# A nanobody against a tick PDZ domain

The target is a PDZ domain-containing protein from hard ticks (Ixodidae), and its site poses a mixed chemical problem. Greasy side chains lie among exposed backbone groups and scattered charges, spread over a strand, a helix and nearby loops. A binder has to cover the nonpolar surface while compensating any polar group it cuts off from water. All structures and binding effects here are computational predictions, with no experimental measurements behind them.

Target sequence: MDGRMRVTVRRTKPVLGIAIEGGNNTSQQLPRIISIHDSGAASEAGGLQTGHVILEVQGVSTRRMSHGHVAKMIADAYYGSPGGVSLLVGQGPARPRRQSVMIVDD

Starting nanobody: QVQLQESGGGLVQPGGSLRLSCAASGSFSKDAVMGWYRQAPGKQREPVAISEVLLGTYYAEPVKGRFTISRDNAQNKVYLQMNSLKPEDTAVYYCWLYDFRGTSESWGQGTQVTVSS

A model of the two together, with the target as the first chain:
């Protein structure tokens, strides 16, 4: 990728299906996609990848957003209208080591 | 298959509170998405609260600040705490589960909530 791309994930499935980490209140200051479920809308739309840094949600920069703020904006956009969520994403640091699994099985 | 059983509905006065419970049984992944939908008479079923693992929680605009979804993974239950209830909240409330593994939705039979003096 040449850096940044804008991906719109319309609400074609009941769930978005991404996991994110980071926010300005964490050591990962820009939020980053850590997994994409094969059967969610994000996977179906294409363009998003694990490791992508989320630079904007709905045209709003994520630079000053906490993790919870980013997560809420994404969920509100996706579940709140059929138009779904628009993300501006970019490449993260070169070949970052995958963080610990963020989905916890009980 | 997944079975969902709601409880906790009933008749309540405006301004009152109710807590809905949903017990989930059967085979589903730990990252399954759970939530609550509602359907008022003559209206389409609409999402009320949806909790997506490692992303966040959605609340429909009319319920923000009044309703809270929570989940007890040890007991496979999801709850909807409904505070400051209004007549407009009168509906059948459905527990809902989406399992990524089977790419399938599951629905409870619904529990009636009626807010009336």
């Amino acid at each position: 990728m040449d850096g940044r791309m804008r991906v719109t994930v319309r609400r074609t499935k009941p769930v978005l299906g991404i996991a994110i980490e980071g926010g300005n209140n964490t050591s990962q200051q820009l939020p980053r996609i850590i997994s994409i479920h094969d059967s969610g809308a994000a996977s179906e739309a294409g363009g998003l990848q694990t490791g992508h840094v989320i630079l904007e949600v709905q045209g709003v920069s994520t630079r000053r957003m906490s993790h919870g703020h980013v997560a809420k904006m994404i969920a509100d956009a996706y579940y709140g209208s059929p138009g779904g969520v628009s993300l501006l994403v970019g490449q993260g640091p070169a070949r970052p080591r995958r963080q610990s699994v963020m989905i916890v099985d009980d | 298959q997944v079975q969902l059983q709601e409880s906790g509905g009933g008749l309540v006065q405006p301004g009152g509170s109710l807590r809905l419970s949903c017990a989930a049984s059967g085979s589903f992944s730990k990252d399954a998405v759970m939530g609550w939908y509602r359907q008022a008479p003559g209206k389409q079923r609409e999402p009320v609260a949806i909790s997506e693992v490692l992303l966040g929680t959605y609340y429909a605009e009319p319920v923000k600040g009044r309703f809270t979804i929570s989940r007890d993974n040890a007991q496979n239950k999801v709850y909807l705490q409904m505070n400051s209830l209004k007549p407009e909240d009168t509906a059948v409330y459905y527990c809902w589960l989406y399992d990524f593994r089977g790419t399938s939705e599951s629905w409870g039979q619904g529990t009636q909530v009626t807010v009336s003096s």

Numbering is sequential along each chain and follows no antibody scheme. Edits always refer to the binder, and each design is built on and compared with the current lead, initially the starting nanobody.

In the starting model, the binder's CDR3 lies against target P14, V15, G17, H37 and S39, with CDR1 also reaching V15 and H37. CDR2 spans the target strand at A19 and I20 and the helix around I74 and Y79.

## The target's loops and strand

The first design combines L54I and F100K, and predicted affinity falls sharply. In the lead, binder L54 rests on target A19, while F100 covers target V15, G17 and H37 and makes a backbone hydrogen bond to S39. Lysine replaces a broad ring with a charged chain, and isoleucine branches closer to the backbone. Either could be costly, but the variant has no reliable pose to inspect.

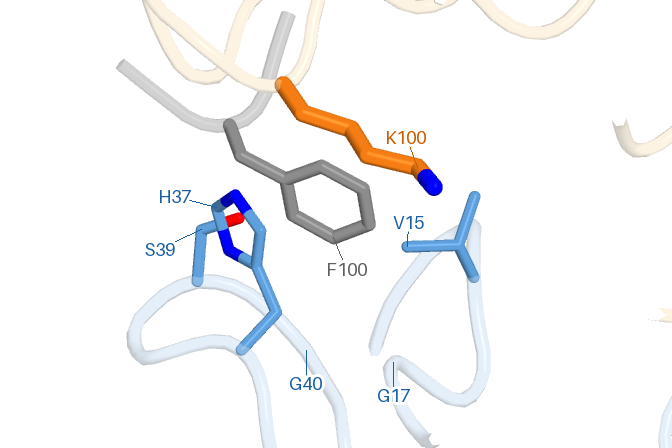
F100K beside target V15, G17, H37 and S39, with the old side chain gray, the new one orange and target residues blue. Only one of the repeated predictions is pictured each time, with dashes for its possible hydrogen bonds; the text counts only contacts that most of the models share.

With D31N and Y98F, predicted affinity holds about level. Binder D31 hydrogen-bonds to target H37, which asparagine only grazes. F98 lacks the tyrosine hydroxyl and loses the bond to the target's S39 backbone, but still lies against P14, V15 and S39. Binder T103 gains a hydrogen bond to S39, perhaps in compensation. The lead stays as it is.

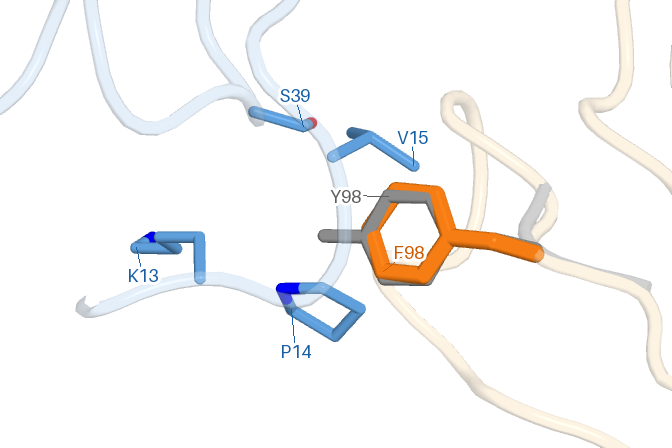
Y98F with target K13, P14, V15 and S39.

D31K, V33L and F100Q together bring a steep fall in predicted affinity. They reverse the charge beside target H37, enlarge a side chain resting on target V15, and replace the F100 ring with a polar amide. No dependable pose emerges, and the three effects cannot be separated.

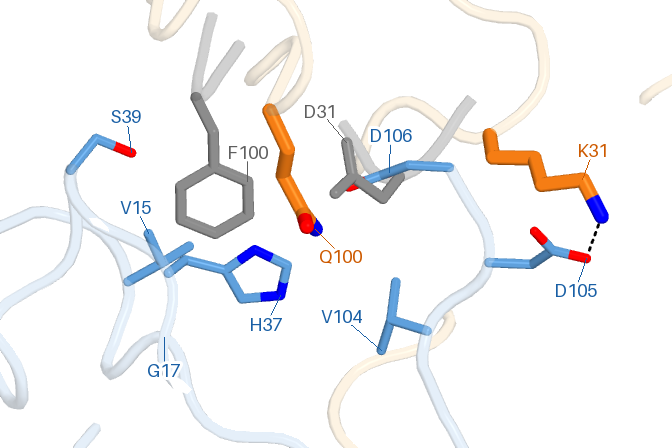
F100Q and D31K with target V15, G17, H37 and S39.

Predicted affinity also falls far with D31T and L54V. Both new side chains are short and β-branched, and might fit poorly where D31 meets target H37 and L54 meets target A19. That remains a guess, since the model cannot place this variant with confidence.

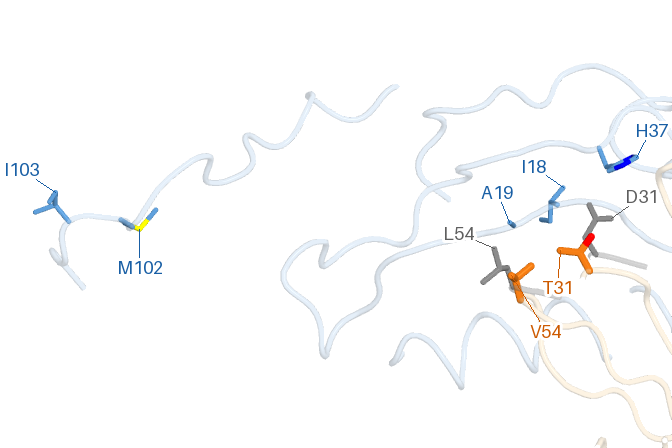
L54V and D31T with target I18, A19 and H37.

The pair Y98A and E105Y leaves predicted affinity roughly unchanged, although the pose shifts. Binder A98 only brushes target V15, and Y105 gives up the glutamate's contact with target P14. Also lost are binder D31's bond to target H37, F100's backbone bond to target S39, and the salt bridge from binder K64 to target D76.

New framework contacts may offset this: binder Y37 packs against target P14 and bonds to its backbone, and binder P47 meets target R11. These edits are not kept.

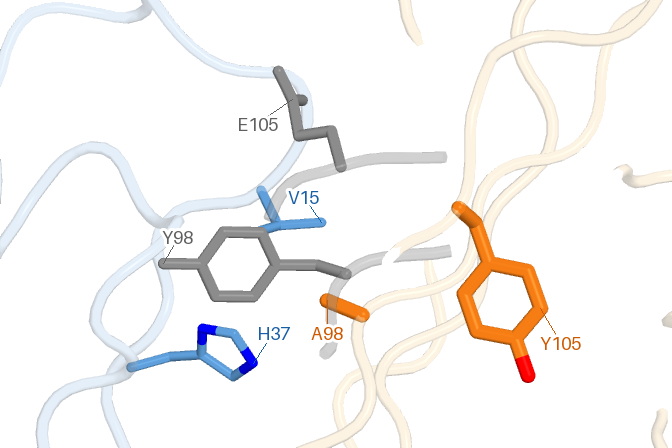
Y98A and E105Y near target V15 and H37, with the old binder laid onto the new pose.

For L54G with Y98F, predicted affinity rises sharply. Leucine's packing on target A19 gives way to a backbone-to-backbone hydrogen bond between binder G54 and target I20. F98 behaves as before, and binder T103 again bonds to target S39.

Since Y98F was part of a neutral pair earlier, glycine is the likelier source of the gain, though it is not tested alone. Its small size and flexibility may let CDR2 settle against the strand edge, where PDZ domains typically pair with a peptide backbone. Both edits enter the current lead.

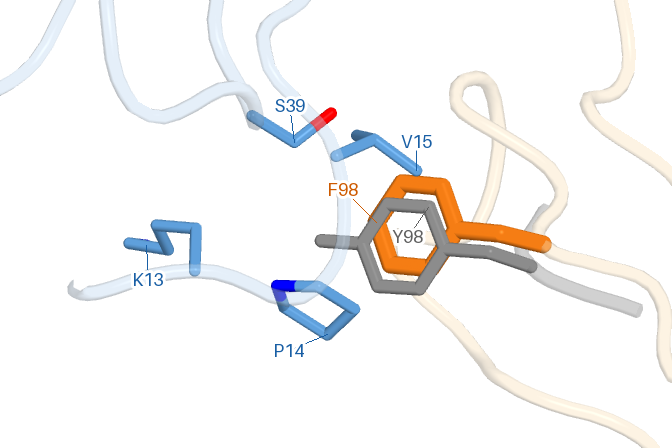
Y98F against target K13, P14, V15 and S39.

## The helix face and the flanking loop contacts

The next design carries D31V, T57M and Y58E, and predicted affinity falls steeply. In the lead, binder T57 only skims target A75 and D76, while Y58 lies on target Y79 and G80. Glutamate removes that ring and brings negative charge near D76, and valine cannot reproduce D31's bond to target H37. These are plausible costs, but there is no trustworthy pose to confirm them.

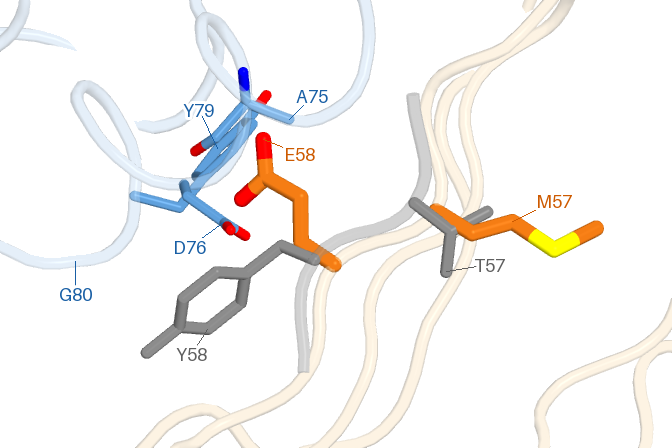
Y58E and T57M near target A75, D76, Y79 and G80, with the variant laid onto the earlier design's pose.

Combining I50N, G54R and F100M produces a large fall in predicted affinity. Binder R54 packs on target A19, and the backbone bond to I20 disappears. N50 still touches target Y79, though with a polar group in place of a hydrocarbon. M100 retains target V15, H37 and the S39 backbone bond but no longer covers G17.

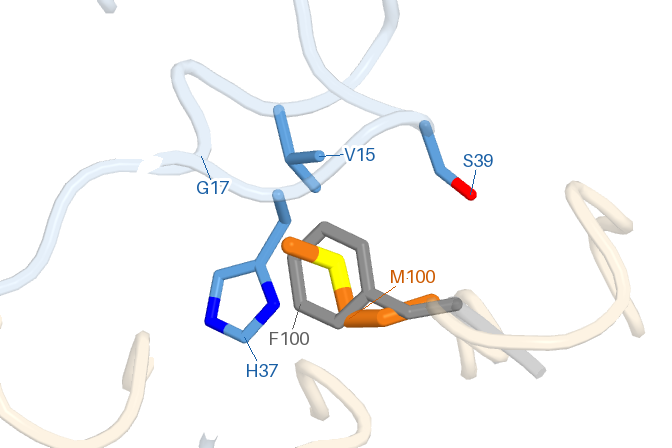
F100M with target V15, G17, H37 and S39.

Predicted affinity rises with V53I, G102T and T103D. Binder D103 trades threonine's hydrogen bond to target S39 for a salt bridge with target K13, while still resting against S39. Neither I53 nor T102 makes a lasting target contact. The new charge pair is the most visible explanation, although the other edits could affect loop shape. All three pass into the current lead.

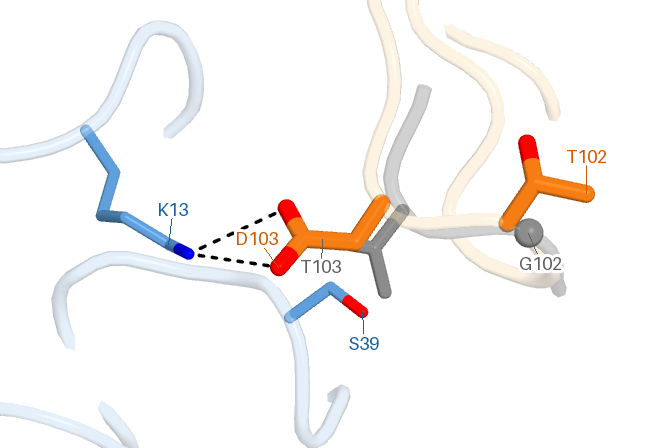
T103D and G102T with target K13 and S39.

When I50N and F100M are made with G54 left in place, predicted affinity falls. Binder N50 again touches target Y79, M100 again misses target G17, and binder L55 loses target L16. Poorer nonpolar coverage may explain the result. The fall is smaller than when G54R accompanied this pair, suggesting that arginine added its own penalty, although the leads differ.

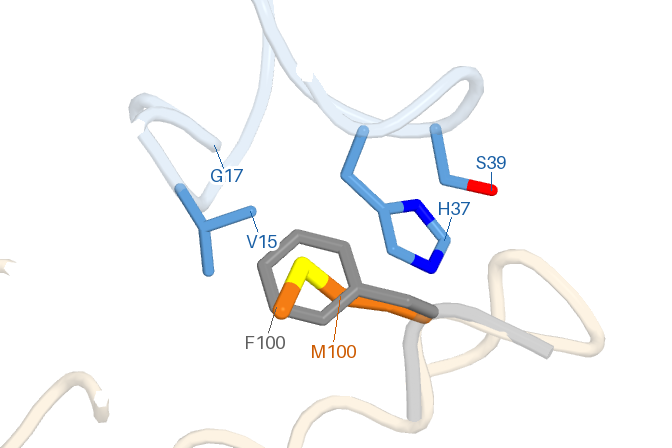
F100M beside target V15, G17, H37 and S39.

D31Y with Y58M sends predicted affinity sharply down. Binder Y31 packs on D105 in the target's tail instead of bonding to H37. The lead's Y58 spans target A75, D76, Y79 and G80, whereas methionine keeps only A75 and Y79. A narrow chain probably covers this helix face less well than a flat ring, but both edits may contribute.

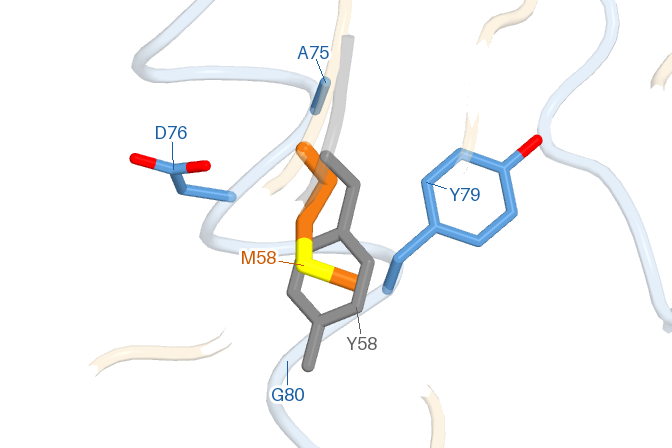
Y58M with target A75, D76, Y79 and G80.

## CDR2 between strand and helix, and the CDR3 flank

A large fall in predicted affinity follows G54F and T57W. Binder F54 sits on target A19 without the I20 backbone bond, and W57 only grazes target K72, A75 and D76. Binder E52 gains packing on target Y79 but loses its bond to the target's G17 backbone, and L55 loses target L16. The added bulk appears to disturb how CDR2 is seated.

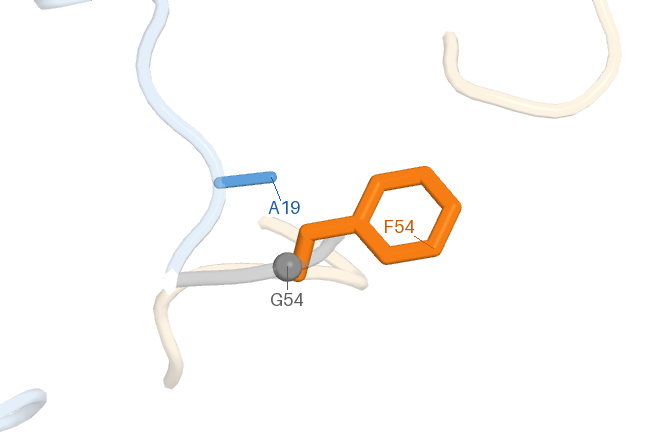
G54F beside target A19.

With G54K and F100L, predicted affinity falls. Binder K54 packs on target A19 and keeps the I20 backbone bond, so glycine is not strictly required for that bond. L100 holds target V15, H37 and S39 but, like methionine, misses G17. Binder D31 also loses its bond to target H37. The cost could lie at either edited position.

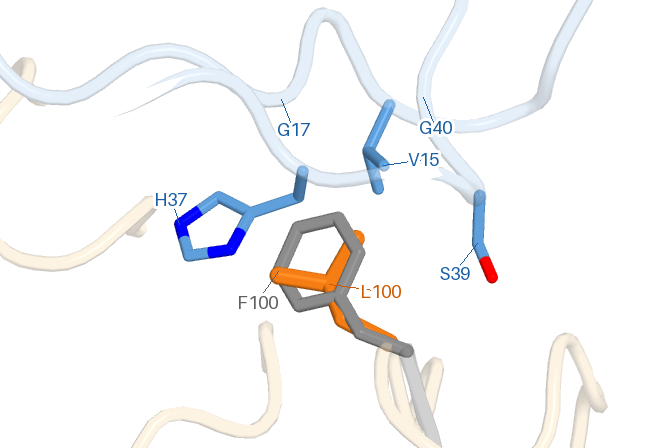
F100L with target V15, G17, H37 and S39.

L55M and G56Q come next, and predicted affinity falls heavily. Binder L55 fits among target L16, I18, I74 and A75. Methionine keeps I18 and I74 and adds A71, but loses L16 and A75. Binder Q56 packs on target A71 and K72, where glycine had little contact. Leucine's branched shape may suit the hydrophobic groove better, or glutamine may crowd the helix.

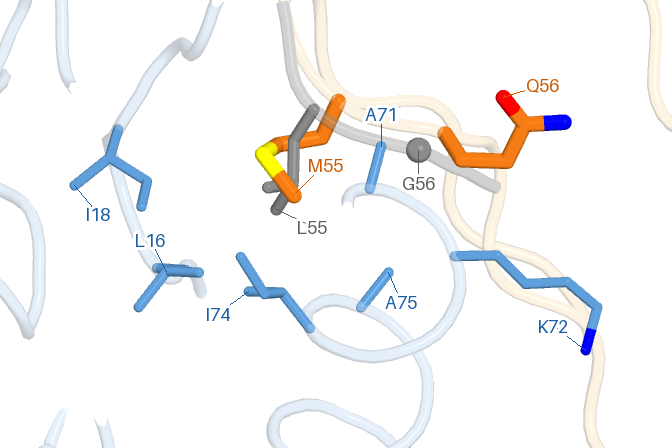
L55M and G56Q with target L16, I18, A71, K72, I74 and A75.

Under G56A and T57P, predicted affinity rises. Binder A56 reaches target A71 and K72 with just a methyl group, while P57 has no sustained target contact. Binder E52 gains a hydrogen bond to the target's L16 backbone. Both edits restrict backbone freedom and may hold CDR2 in a useful shape, though their contributions are not isolated. This design becomes the current lead.

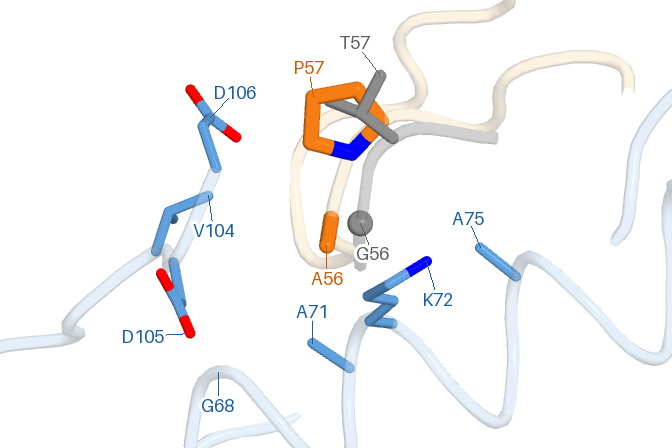
G56A and T57P near target G68, A71, K72 and A75.

Predicted affinity falls markedly with W96Q and E105L. Binder W96 packs on target V15, whereas glutamine only brushes P14. L105 retains the glutamate's contact with target P14, and binder F100 loses its packing on target S39. Removing the large indole probably weakens the nonpolar cover over this loop, though E105L may share the cost.

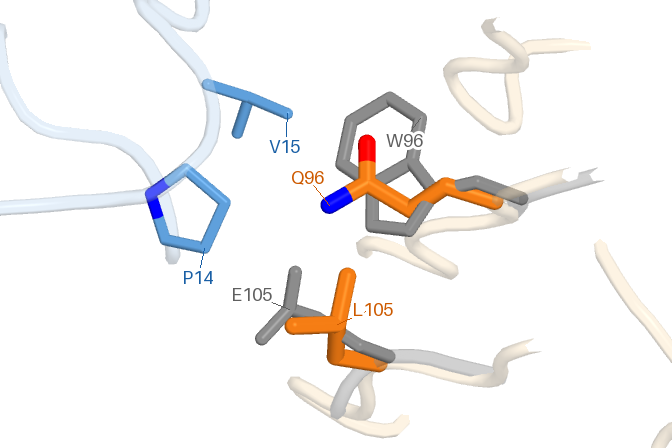
W96Q and E105L with target P14 and V15.

The combination I53Y, Y58R and D103N gives a steep fall in predicted affinity. It adds bulk where binder I53 skims target I18 and A19, removes the Y58 ring from the helix, and neutralizes the partner of target K13. With no credible pose, it is unclear which matters most.

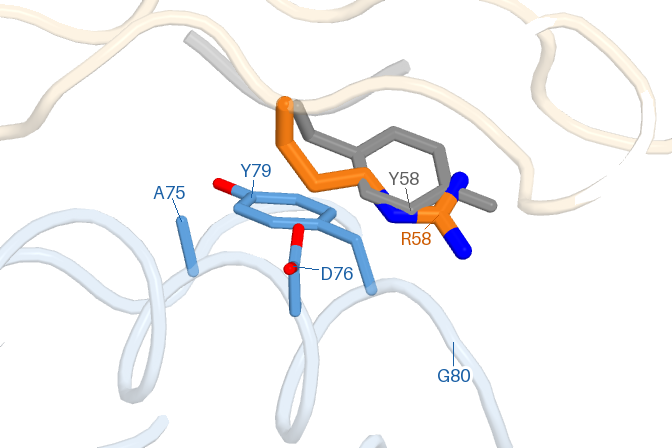
Y58R with target A75, D76, Y79 and G80.

For E52L and P57Y, predicted affinity falls a long way. In the lead, binder E52 hydrogen-bonds to target Y79 and to the backbone of L16 and G17, which a leucine side chain cannot do. Tyrosine also removes proline's constraint on the loop. The variant cannot be positioned reliably, so both explanations remain tentative.

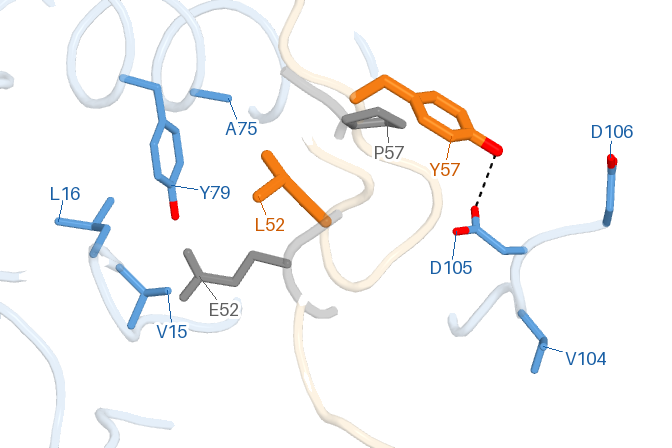
E52L and P57Y with target V15, L16, A75 and Y79.

## The whole interface

The best design overall is the lead formed by adding G56A and T57P. Relative to the start, it carries V53I, L54G, G56A, T57P, Y98F, G102T and T103D. Its predicted affinity is far higher, and its interface is modelled with confidence.

Final nanobody: QVQLQESGGGLVQPGGSLRLSCAASGSFSKDAVMGWYRQAPGKQREPVAISEIGLAPYYAEPVKGRFTISRDNAQNKVYLQMNSLKPEDTAVYYCWLFDFRTDSESWGQGTQVTVSS

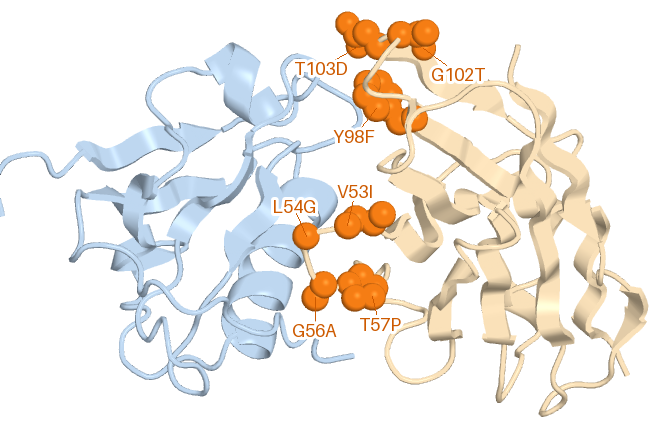
The whole final complex, with the target pale blue, the binder pale orange and side chains that differ from the start as orange spheres.

Along the target's strand and groove, the predictions favor a compact CDR2. Glycine at binder position 54 pairs with the I20 backbone, leucine at 55 meets L16 and I74, and alanine at 56, followed by proline, rests against A71 and K72. Glutamate at 52 supplies polar partners for the target's L16 and G17 backbone and for Y79.

On either side, the predictions favor nonpolar cover. Binder I50 and the Y58 ring lie on the helix around target Y79, while V33, W96, F98 and F100 surround target V15, with F100 also reaching G17. Polar contacts complete the site: binder D103 with target K13, K64 with target D76, and D31 with target H37, although the last two can be lost in designs with little predicted change.

Because edits came in groups, these preferences are inferences. The predictions argue against bulk at binder position 54, against removing the carboxylate at 52, and against replacing the rings at 58, 96 and 100 with narrower or polar side chains.